# Side-chain replacements in a minibinder against ATP synthase epsilon chain

The starting design is a helical minibinder of 70 residues that lays its second and third helices across several strands and a loop of the ATP synthase epsilon chain from Peptoniphilaceae. All structures and binding outcomes here are computed, not measured.

Target sequence: MIDLRLVTPYADGFEQQVDKIIVRGIMGDMMLMKGTAPIVTPLAYDAVRIFENGQEKKAVVHGGYVSMQNDVCTIATTAFEWTDDIDRERAEAAKKRAEEELKATESKERIKEAQLALYRALARLRHGRRR

Starting design: MSLREEFLAKLKTEESIREGREAAARLFAEIDEKVAQGESGSEEAQKLFEMLIALQEALSEVRRRRREAQ

Predicted complex (target, then binder):
Amino acid sequence: MIDLRLVTPYADGFEQQVDKIIVRGIMGDMMLMKGTAPIVTPLAYDAVRIFENGQEKKAVVHGGYVSMQNDVCTIATTAFEWTDDIDRERAEAAKKRAEEELKATESKERIKEAQLALYRALARLRHGRRR
Amino acid sequence: MSLREEFLAKLKTEESIREGREAAARLFAEIDEKVAQGESGSEEAQKLFEMLIALQEALSEVRRRRREAQ
């Protein structure tokens, strides 16, 4: 078992004991379990798969970092959403808005903001429940 | 004294916790920018973890005190 701690500057986090997790790092998927060597690495806008008692739960994180040390896994992210809670219709609308902004704007700041919004929407659509 | 313990010493009021959340959000934005440019940002990430852990602990303590005061 490892301790999973989620922390965010904008909302309550949580702590729970889990068997293992799989996260999407910059080099691909990584499994974190008891005995994993110390690591700190950035996270993609993608899924975190959490395994407890033979059950898998899945969430989307919006970037951030994961730290593993002494069998304590800490995820720092700006947003965390269980895939069962994702609203695919809102995510599709957000995708379309971001795509339109990218076509319309020449501002480097607005392009960056629209790209991040697109990344968030695509991660939600990849992992959200279909209706 | 660890960085986490240093942050906790400063996070005793709602005002200081609010200020700490804003600082963590700024550090997040800095790290996101580095990652978008292909940099690791690992030193900043370690500081961010300690800040966020301290903030979560401080917030839990403030909420506990409010329940007891009611």

From binder helix 2, Arg21 and Ala25 meet the target loop at Pro9 and Tyr10, Phe28 reaches from Pro9 to Thr78, and Ile31 and Val35 rest on Tyr65. From helix 3, Ala45, Phe49, Leu52 and Ile53 cover the target's strands, while Arg63 forms a salt bridge with target Asp12. Each mutant is made from the running best, initially this design, and compared with it.

## 1. L48V and L52M

Incorporating L48V and L52M is predicted to reduce affinity. In binder helix 3, Leu48 has no steady contact, while Leu52 sits against target Val7, Pro9 and Ala76. The mutant cannot be placed reliably. Flexible methionine may fit that nonpolar patch less well, but either replacement could be responsible.

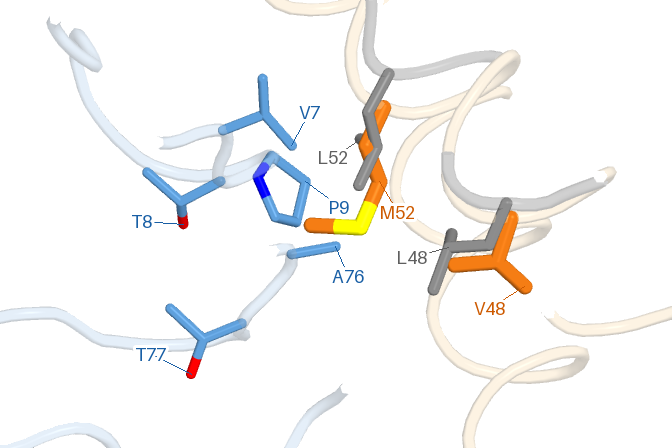
L52M and L48V near target Val7, Pro9 and Ala76, with old side chains gray, new ones orange and target residues blue. Throughout, dashed lines are the polar contacts of just the one model drawn; the description keeps to bonds found in a majority of the models.

## 2. G41R and A45S

Given G41R and A45S, the model expects essentially unaltered binding, and neither is kept. Binder Gly41, in a loop, has no steady partner, and Ala45 rests on target Tyr65. Both new side chains only graze target Val40. Elsewhere, binder Arg21 pairs with target Asp12 and binder Ala25 reaches Pro9, perhaps offsetting the lost packing.

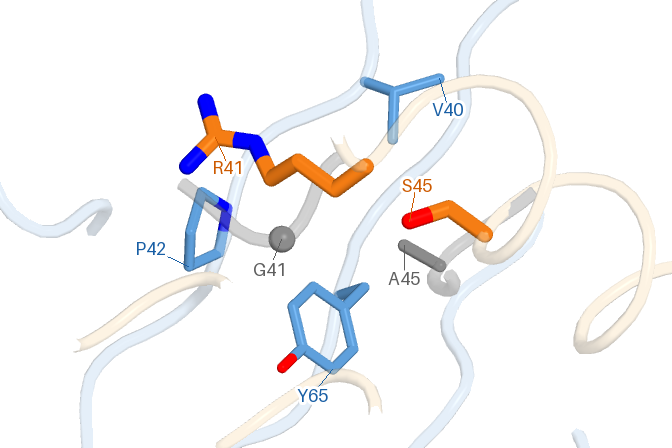
A45S and G41R beside target Val40, Pro42 and Tyr65.

## 3. R21F and E57W

With R21F and E57W, predicted binding suffers. Binder Arg21 donates a hydrogen bond to the backbone of target Pro9, which a phenylalanine side chain cannot do, while binder Glu57 has no lasting contact. Losing that bond is a plausible cost, though the pose is uncertain and the tryptophan may contribute.

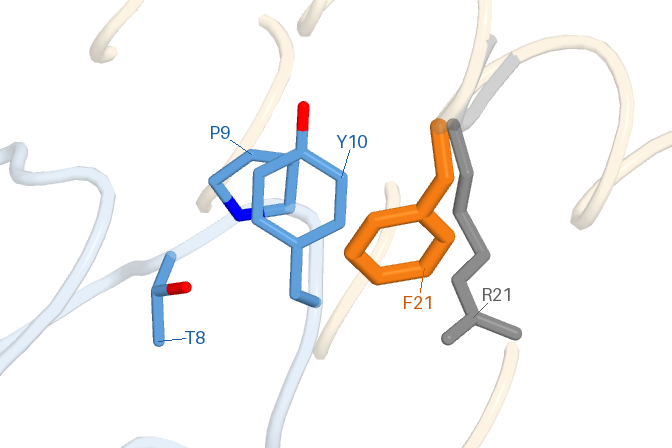
R21F laid onto the earlier pose, by target Thr8, Pro9 and Tyr10.

## 4. F28G and S40M

Modelled binding after F28G and S40M remains comparable, so the starting design stays. Binder Phe28 covers target Pro9, Gly64 and Ala76 through Thr78, whereas glycine only brushes the surface. In the binder's loop, Met40 gains packing and a backbone hydrogen bond with target Tyr65, which serine lacked. The pose shifts, and binder Asp32 bonds to target Thr78. These gains may compensate for the missing ring.

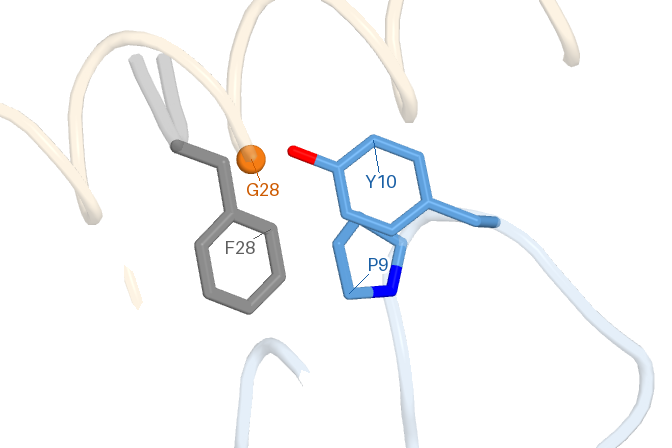
F28G near target Pro9 and Tyr10, with the old binder laid onto the new pose.

## 5. A45V

A45V seems to help predicted binding, and it enters the running best. This helix 3 position lies against target Tyr65 both before and after. Valine's extra methyl groups probably fill the space beside the aromatic ring more completely, improving an existing contact.

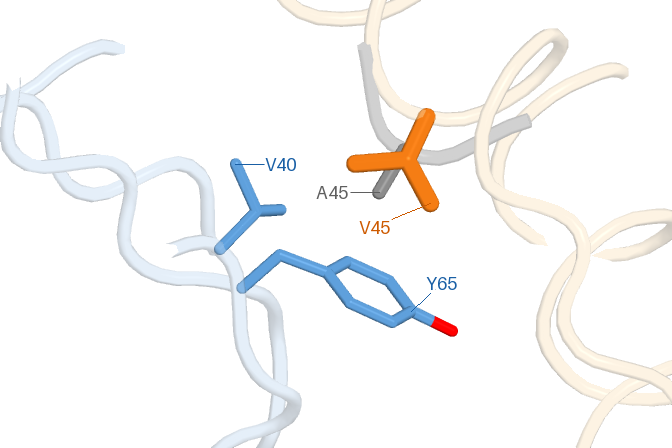
A45V beside target Val40 and Tyr65.

## 6. A24L

Incorporating A24L is expected to reduce affinity sharply. Ala24, in binder helix 2, just brushes target Pro9, and with leucine no dependable pose emerges. A light contact need not mean spare room: the gap may take a methyl group and little more.

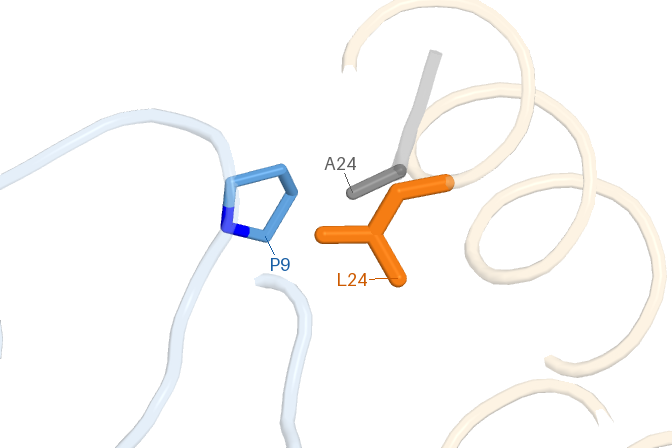
A24L next to target Pro9.

## 7. S60P

Given S60P, the model expects greatly improved binding, and the replacement is carried forward. Neither serine nor proline at this helix 3 position holds a target contact. Elsewhere, binder Gln56 settles on target Val7, and binder Arg4 comes near the like-charged target Arg5. Proline tends to bend helices and might reseat this one, but the contacts alone do not explain so large a gain.

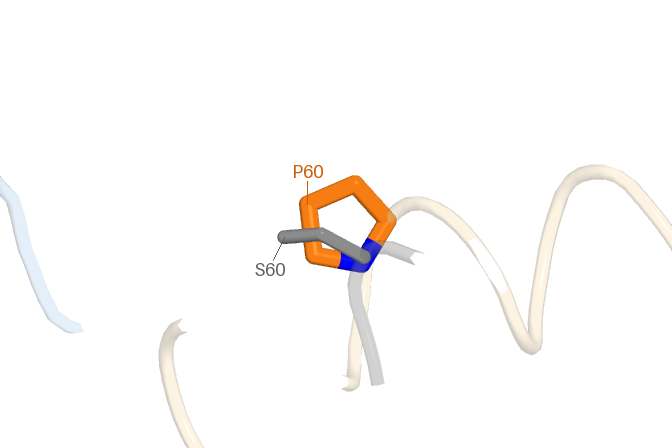
S60P, with no target residue close enough to draw.

## 8. A25F

In the case of A25F, computed binding suffers badly. Binder Ala25 tucks against target Pro9 and Tyr10, and the mutant has no clear docking arrangement. As this running best sits, there may be too little room for a ring against the loop.

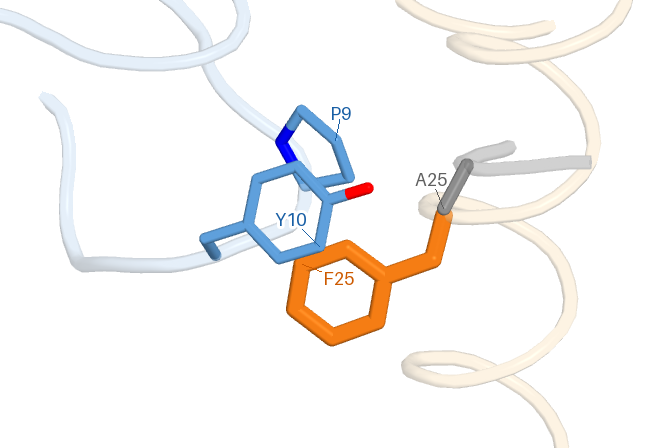
A25F laid onto the earlier pose, by target Pro9 and Tyr10.

## 9. I53F

Predicted binding after I53F deteriorates greatly. Binder Ile53 lies on target Arg5 and Thr74, and the phenylalanine version cannot be positioned with confidence. The strand surface here probably suits a compact aliphatic side chain better than a broad, rigid ring.

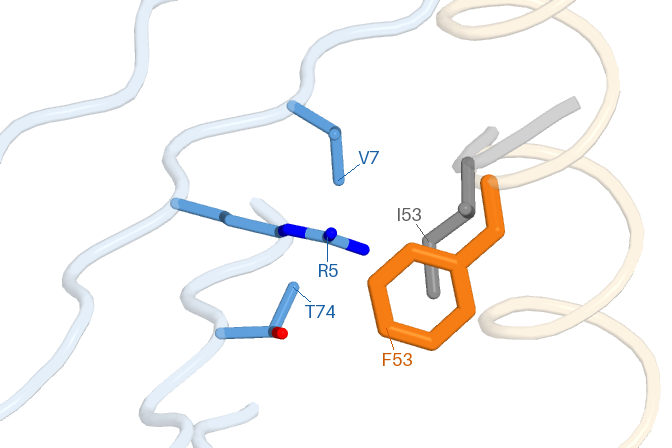
I53F near target Arg5, Val7 and Thr74.

## 10. L52F

L52F seems to hurt modelled binding severely. Binder Leu52 fits against target Val7, Thr8 and Pro9, where a strand runs into the loop, and phenylalanine leaves the pose unresolved. Both residues are hydrophobic, so shape is the likelier problem.

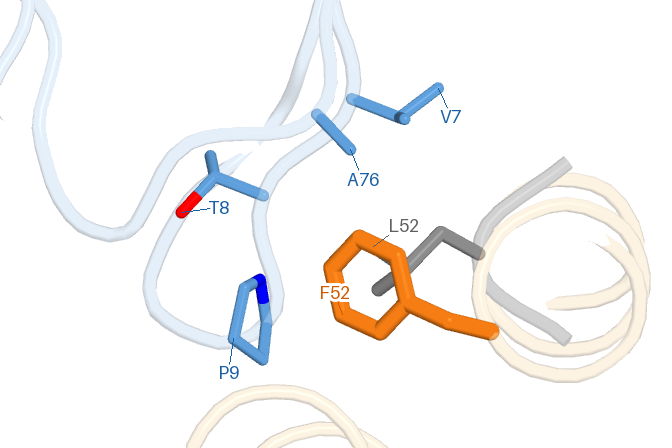
L52F laid onto the earlier pose, by target Val7, Thr8, Pro9 and Ala76.

## 11. F49D

Incorporating F49D is predicted to cut affinity steeply. Binder Phe49 spans target Tyr65, Val66, Ser67, Thr74 and Ala76, and aspartate yields no trustworthy complex. The replacement likely removes broad packing while putting a charge where it would have to shed water without an opposite charge to meet.

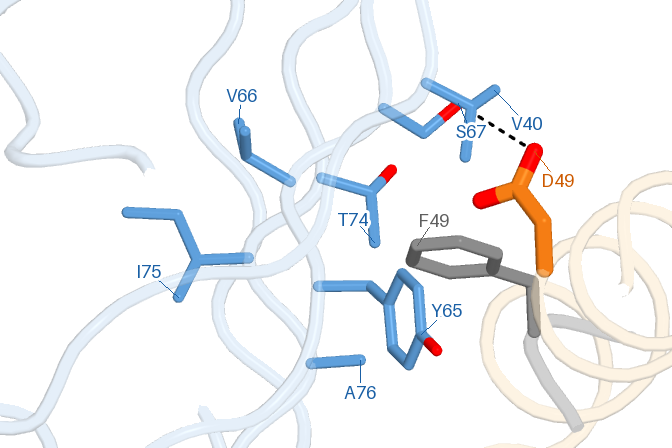
F49D among target Tyr65, Val66, Ser67, Thr74 and Ala76.

## 12. A25E and F28E

Given A25E and F28E, the model expects much diminished binding. Binder Ala25 and Phe28 together cover target Pro9, Tyr10, Gly64, Tyr65 and Ala76 through Thr78. With glutamates, the binder finds no convincing placement. Carboxylates probably suit this uncharged patch poorly, although their separate effects are unknown.

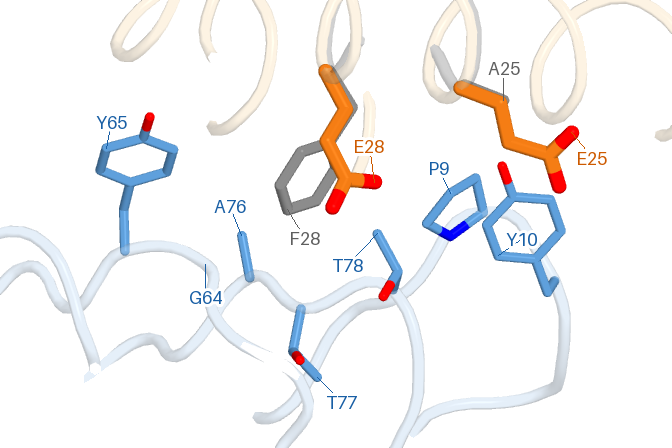
F28E and A25E laid onto the earlier pose, by target Pro9, Tyr10, Tyr65 and Thr78.

## 13. I31A and I53L

With I31A and I53L, predicted binding improves, and both join the running best. Binder Ala31 keeps isoleucine's contact with target Tyr65 and adds a backbone hydrogen bond to it. Binder Asp32 also gains a backbone bond to that tyrosine, and binder Val35 and Leu48 close against it. Leu53 retains target Thr74 but leaves Arg5. The smaller residue at 31 may let helix 2 approach the tyrosine more closely, though neither replacement can be credited alone.

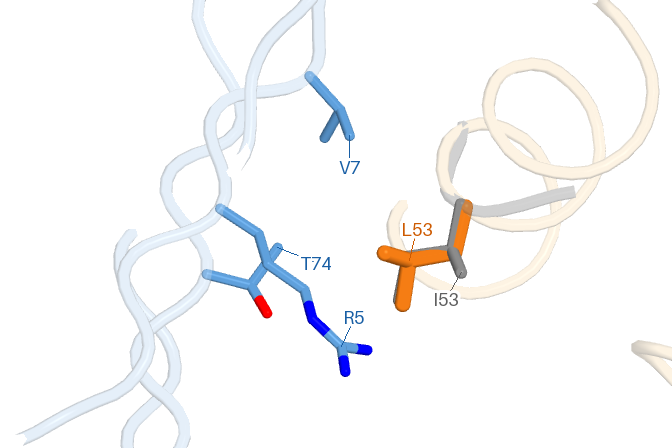
I53L near target Arg5, Val7 and Thr74.

## 14. E6R

Computed binding after E6R remains comparable, and the replacement is not retained. Neither glutamate nor arginine at this site in binder helix 1 engages the target steadily, which probably explains why reversing the charge matters little.

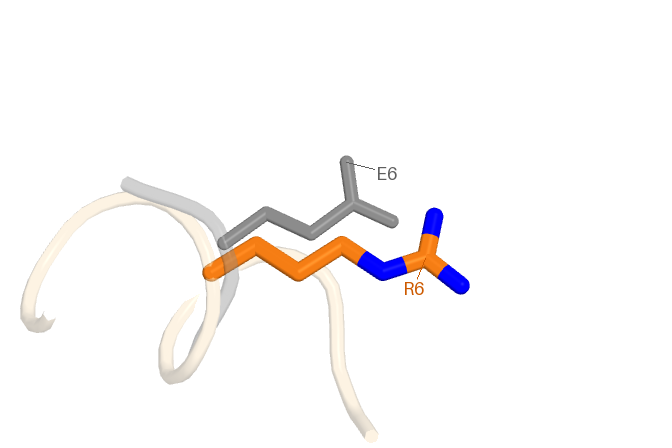
E6R, with no target residue near enough to show.

## 15. F49S

F49S seems to hurt predicted binding. Serine loses the hold that binder Phe49 has on target Tyr65 and Val66, and only skims Ser67, Thr74 and Ala76. Binder Arg21 also trades its salt bridge with target Asp12 for a bond to the Pro9 backbone. Since a neutral residue also falls short here, the ring's packing itself appears to matter.

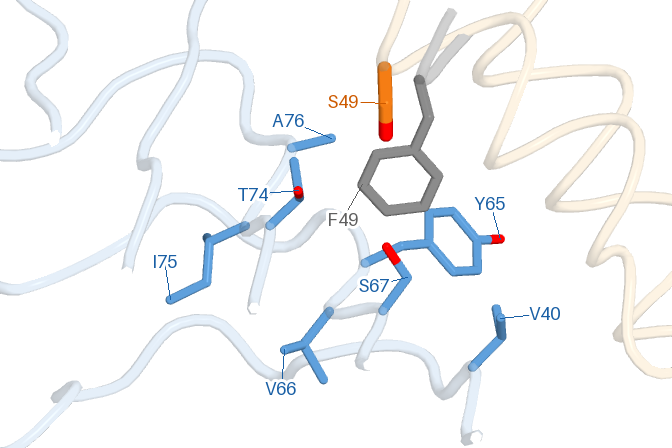
F49S among target Tyr65, Val66, Ser67, Thr74 and Ala76.

## 16. A25F

Given A25F on the present running best, the model expects roughly unaltered binding, so alanine stays. The ring keeps alanine's contacts with target Pro9 and Tyr10 and adds Thr78, while binder Arg21 loses its salt bridge and binder Phe28 leaves target Gly64. The same replacement is very costly in mutant 8. Only I31A and I53L separate the two, suggesting that this pair changes what the interface can accommodate.

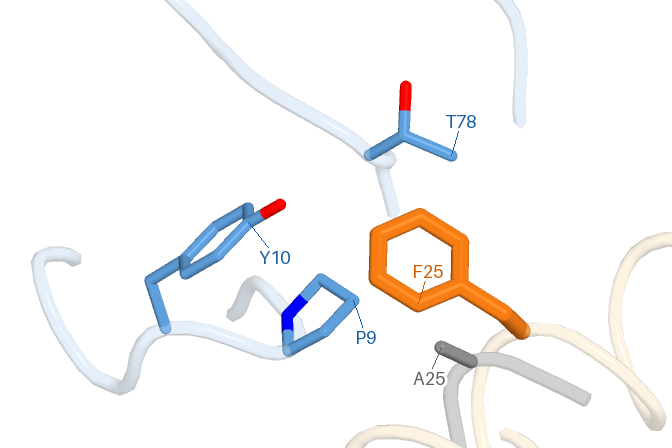
A25F beside target Pro9, Tyr10 and Thr78.

## 17. L53F

As for L53F, modelled binding suffers heavily. Phenylalanine keeps leucine's contact with target Thr74 and adds Val7. Meanwhile, binder Leu52 gains target Ala76 and binder Ala25 loses target Pro9. These changes hardly explain the size of the drop, but the result agrees with mutant 9 that a ring fits poorly here.

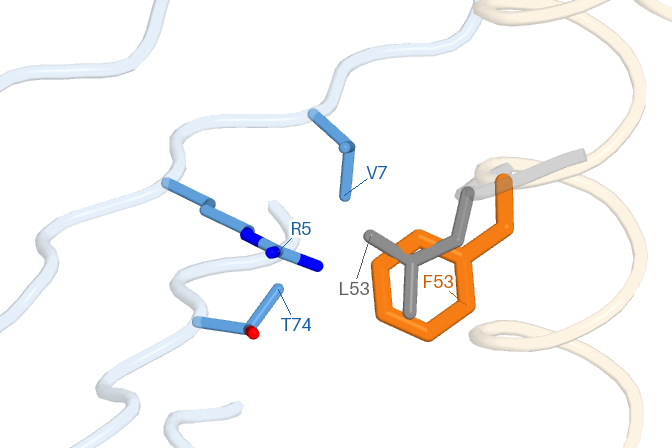
L53F near target Arg5, Val7 and Thr74.

## 18. D32I

Expected binding after D32I deteriorates sharply. Asp32, in binder helix 2, hydrogen-bonds with target Tyr65, and the mutant's placement is unreliable. An isoleucine side chain cannot accept a hydrogen bond, and its branched bulk may also disturb the close backbone approach.

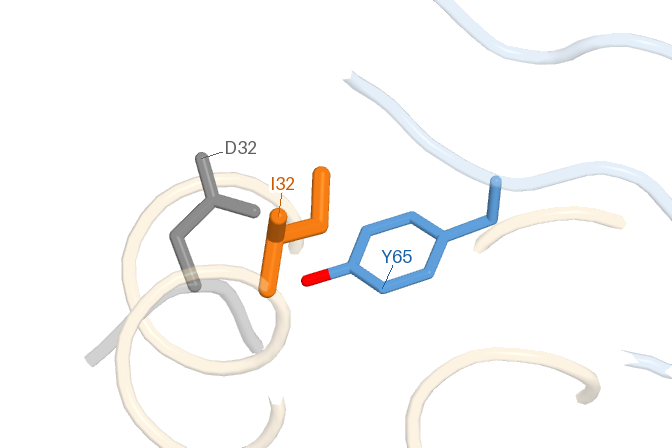
D32I laid onto the earlier pose, by target Tyr65.

## 19. L53H

L53H seems to weaken predicted binding, so leucine stays. Histidine preserves the binder's packing against target Thr74 and adds a hydrogen bond to it. That bond may not repay the cost of burying a polar ring at a site that appears to prefer aliphatic shapes.

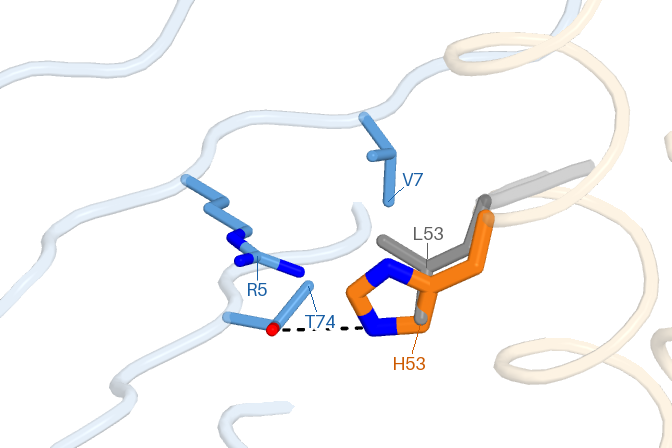
L53H near target Arg5, Val7 and Thr74.

## The final design and what the target wants

The overall best is mutant 13, which carries I31A, A45V, I53L and S60P. It is predicted to bind far better than the start, with a confidently modelled interface.

Final design: MSLREEFLAKLKTEESIREGREAAARLFAEADEKVAQGESGSEEVQKLFEMLLALQEALPEVRRRRREAQ

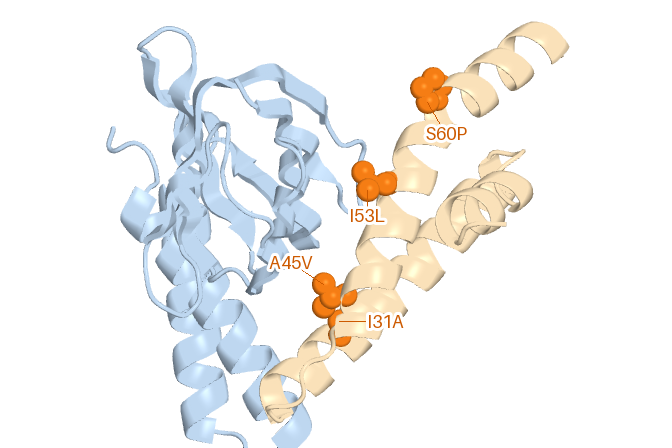
The whole final complex, with the target pale blue, the binder pale orange and side chains that differ from the start as orange spheres.

The predictions favor a closely fitted hydrophobic face over the target's strands. On binder helix 3, that means phenylalanine at 49, spanning target Tyr65 and Ala76, with leucine at 52 against target Val7 through Pro9 and leucine at 53 on target Thr74. Small polar or charged residues at 49 are disfavored, as are rings at 52 and 53, even when a ring adds contacts.

Around target Tyr65, the predictions favor packing combined with hydrogen bonds. The binder supplies valine at 45, support from Val35 and Leu48, aspartate at 32 and a small alanine at 31, whose benefit is seen only together with Leu53.

At the target loop, the favored design keeps binder Ala24 and Ala25 small, covers target Pro9 with binder Phe28, and offers Arg21 and Arg63 to target Asp12. Bulk at 24 and paired glutamates at 25 and 28 are best avoided, and a ring at 25 is neutral at best. The predictions also strongly favor proline at binder position 60, although it makes no steady contact with the target.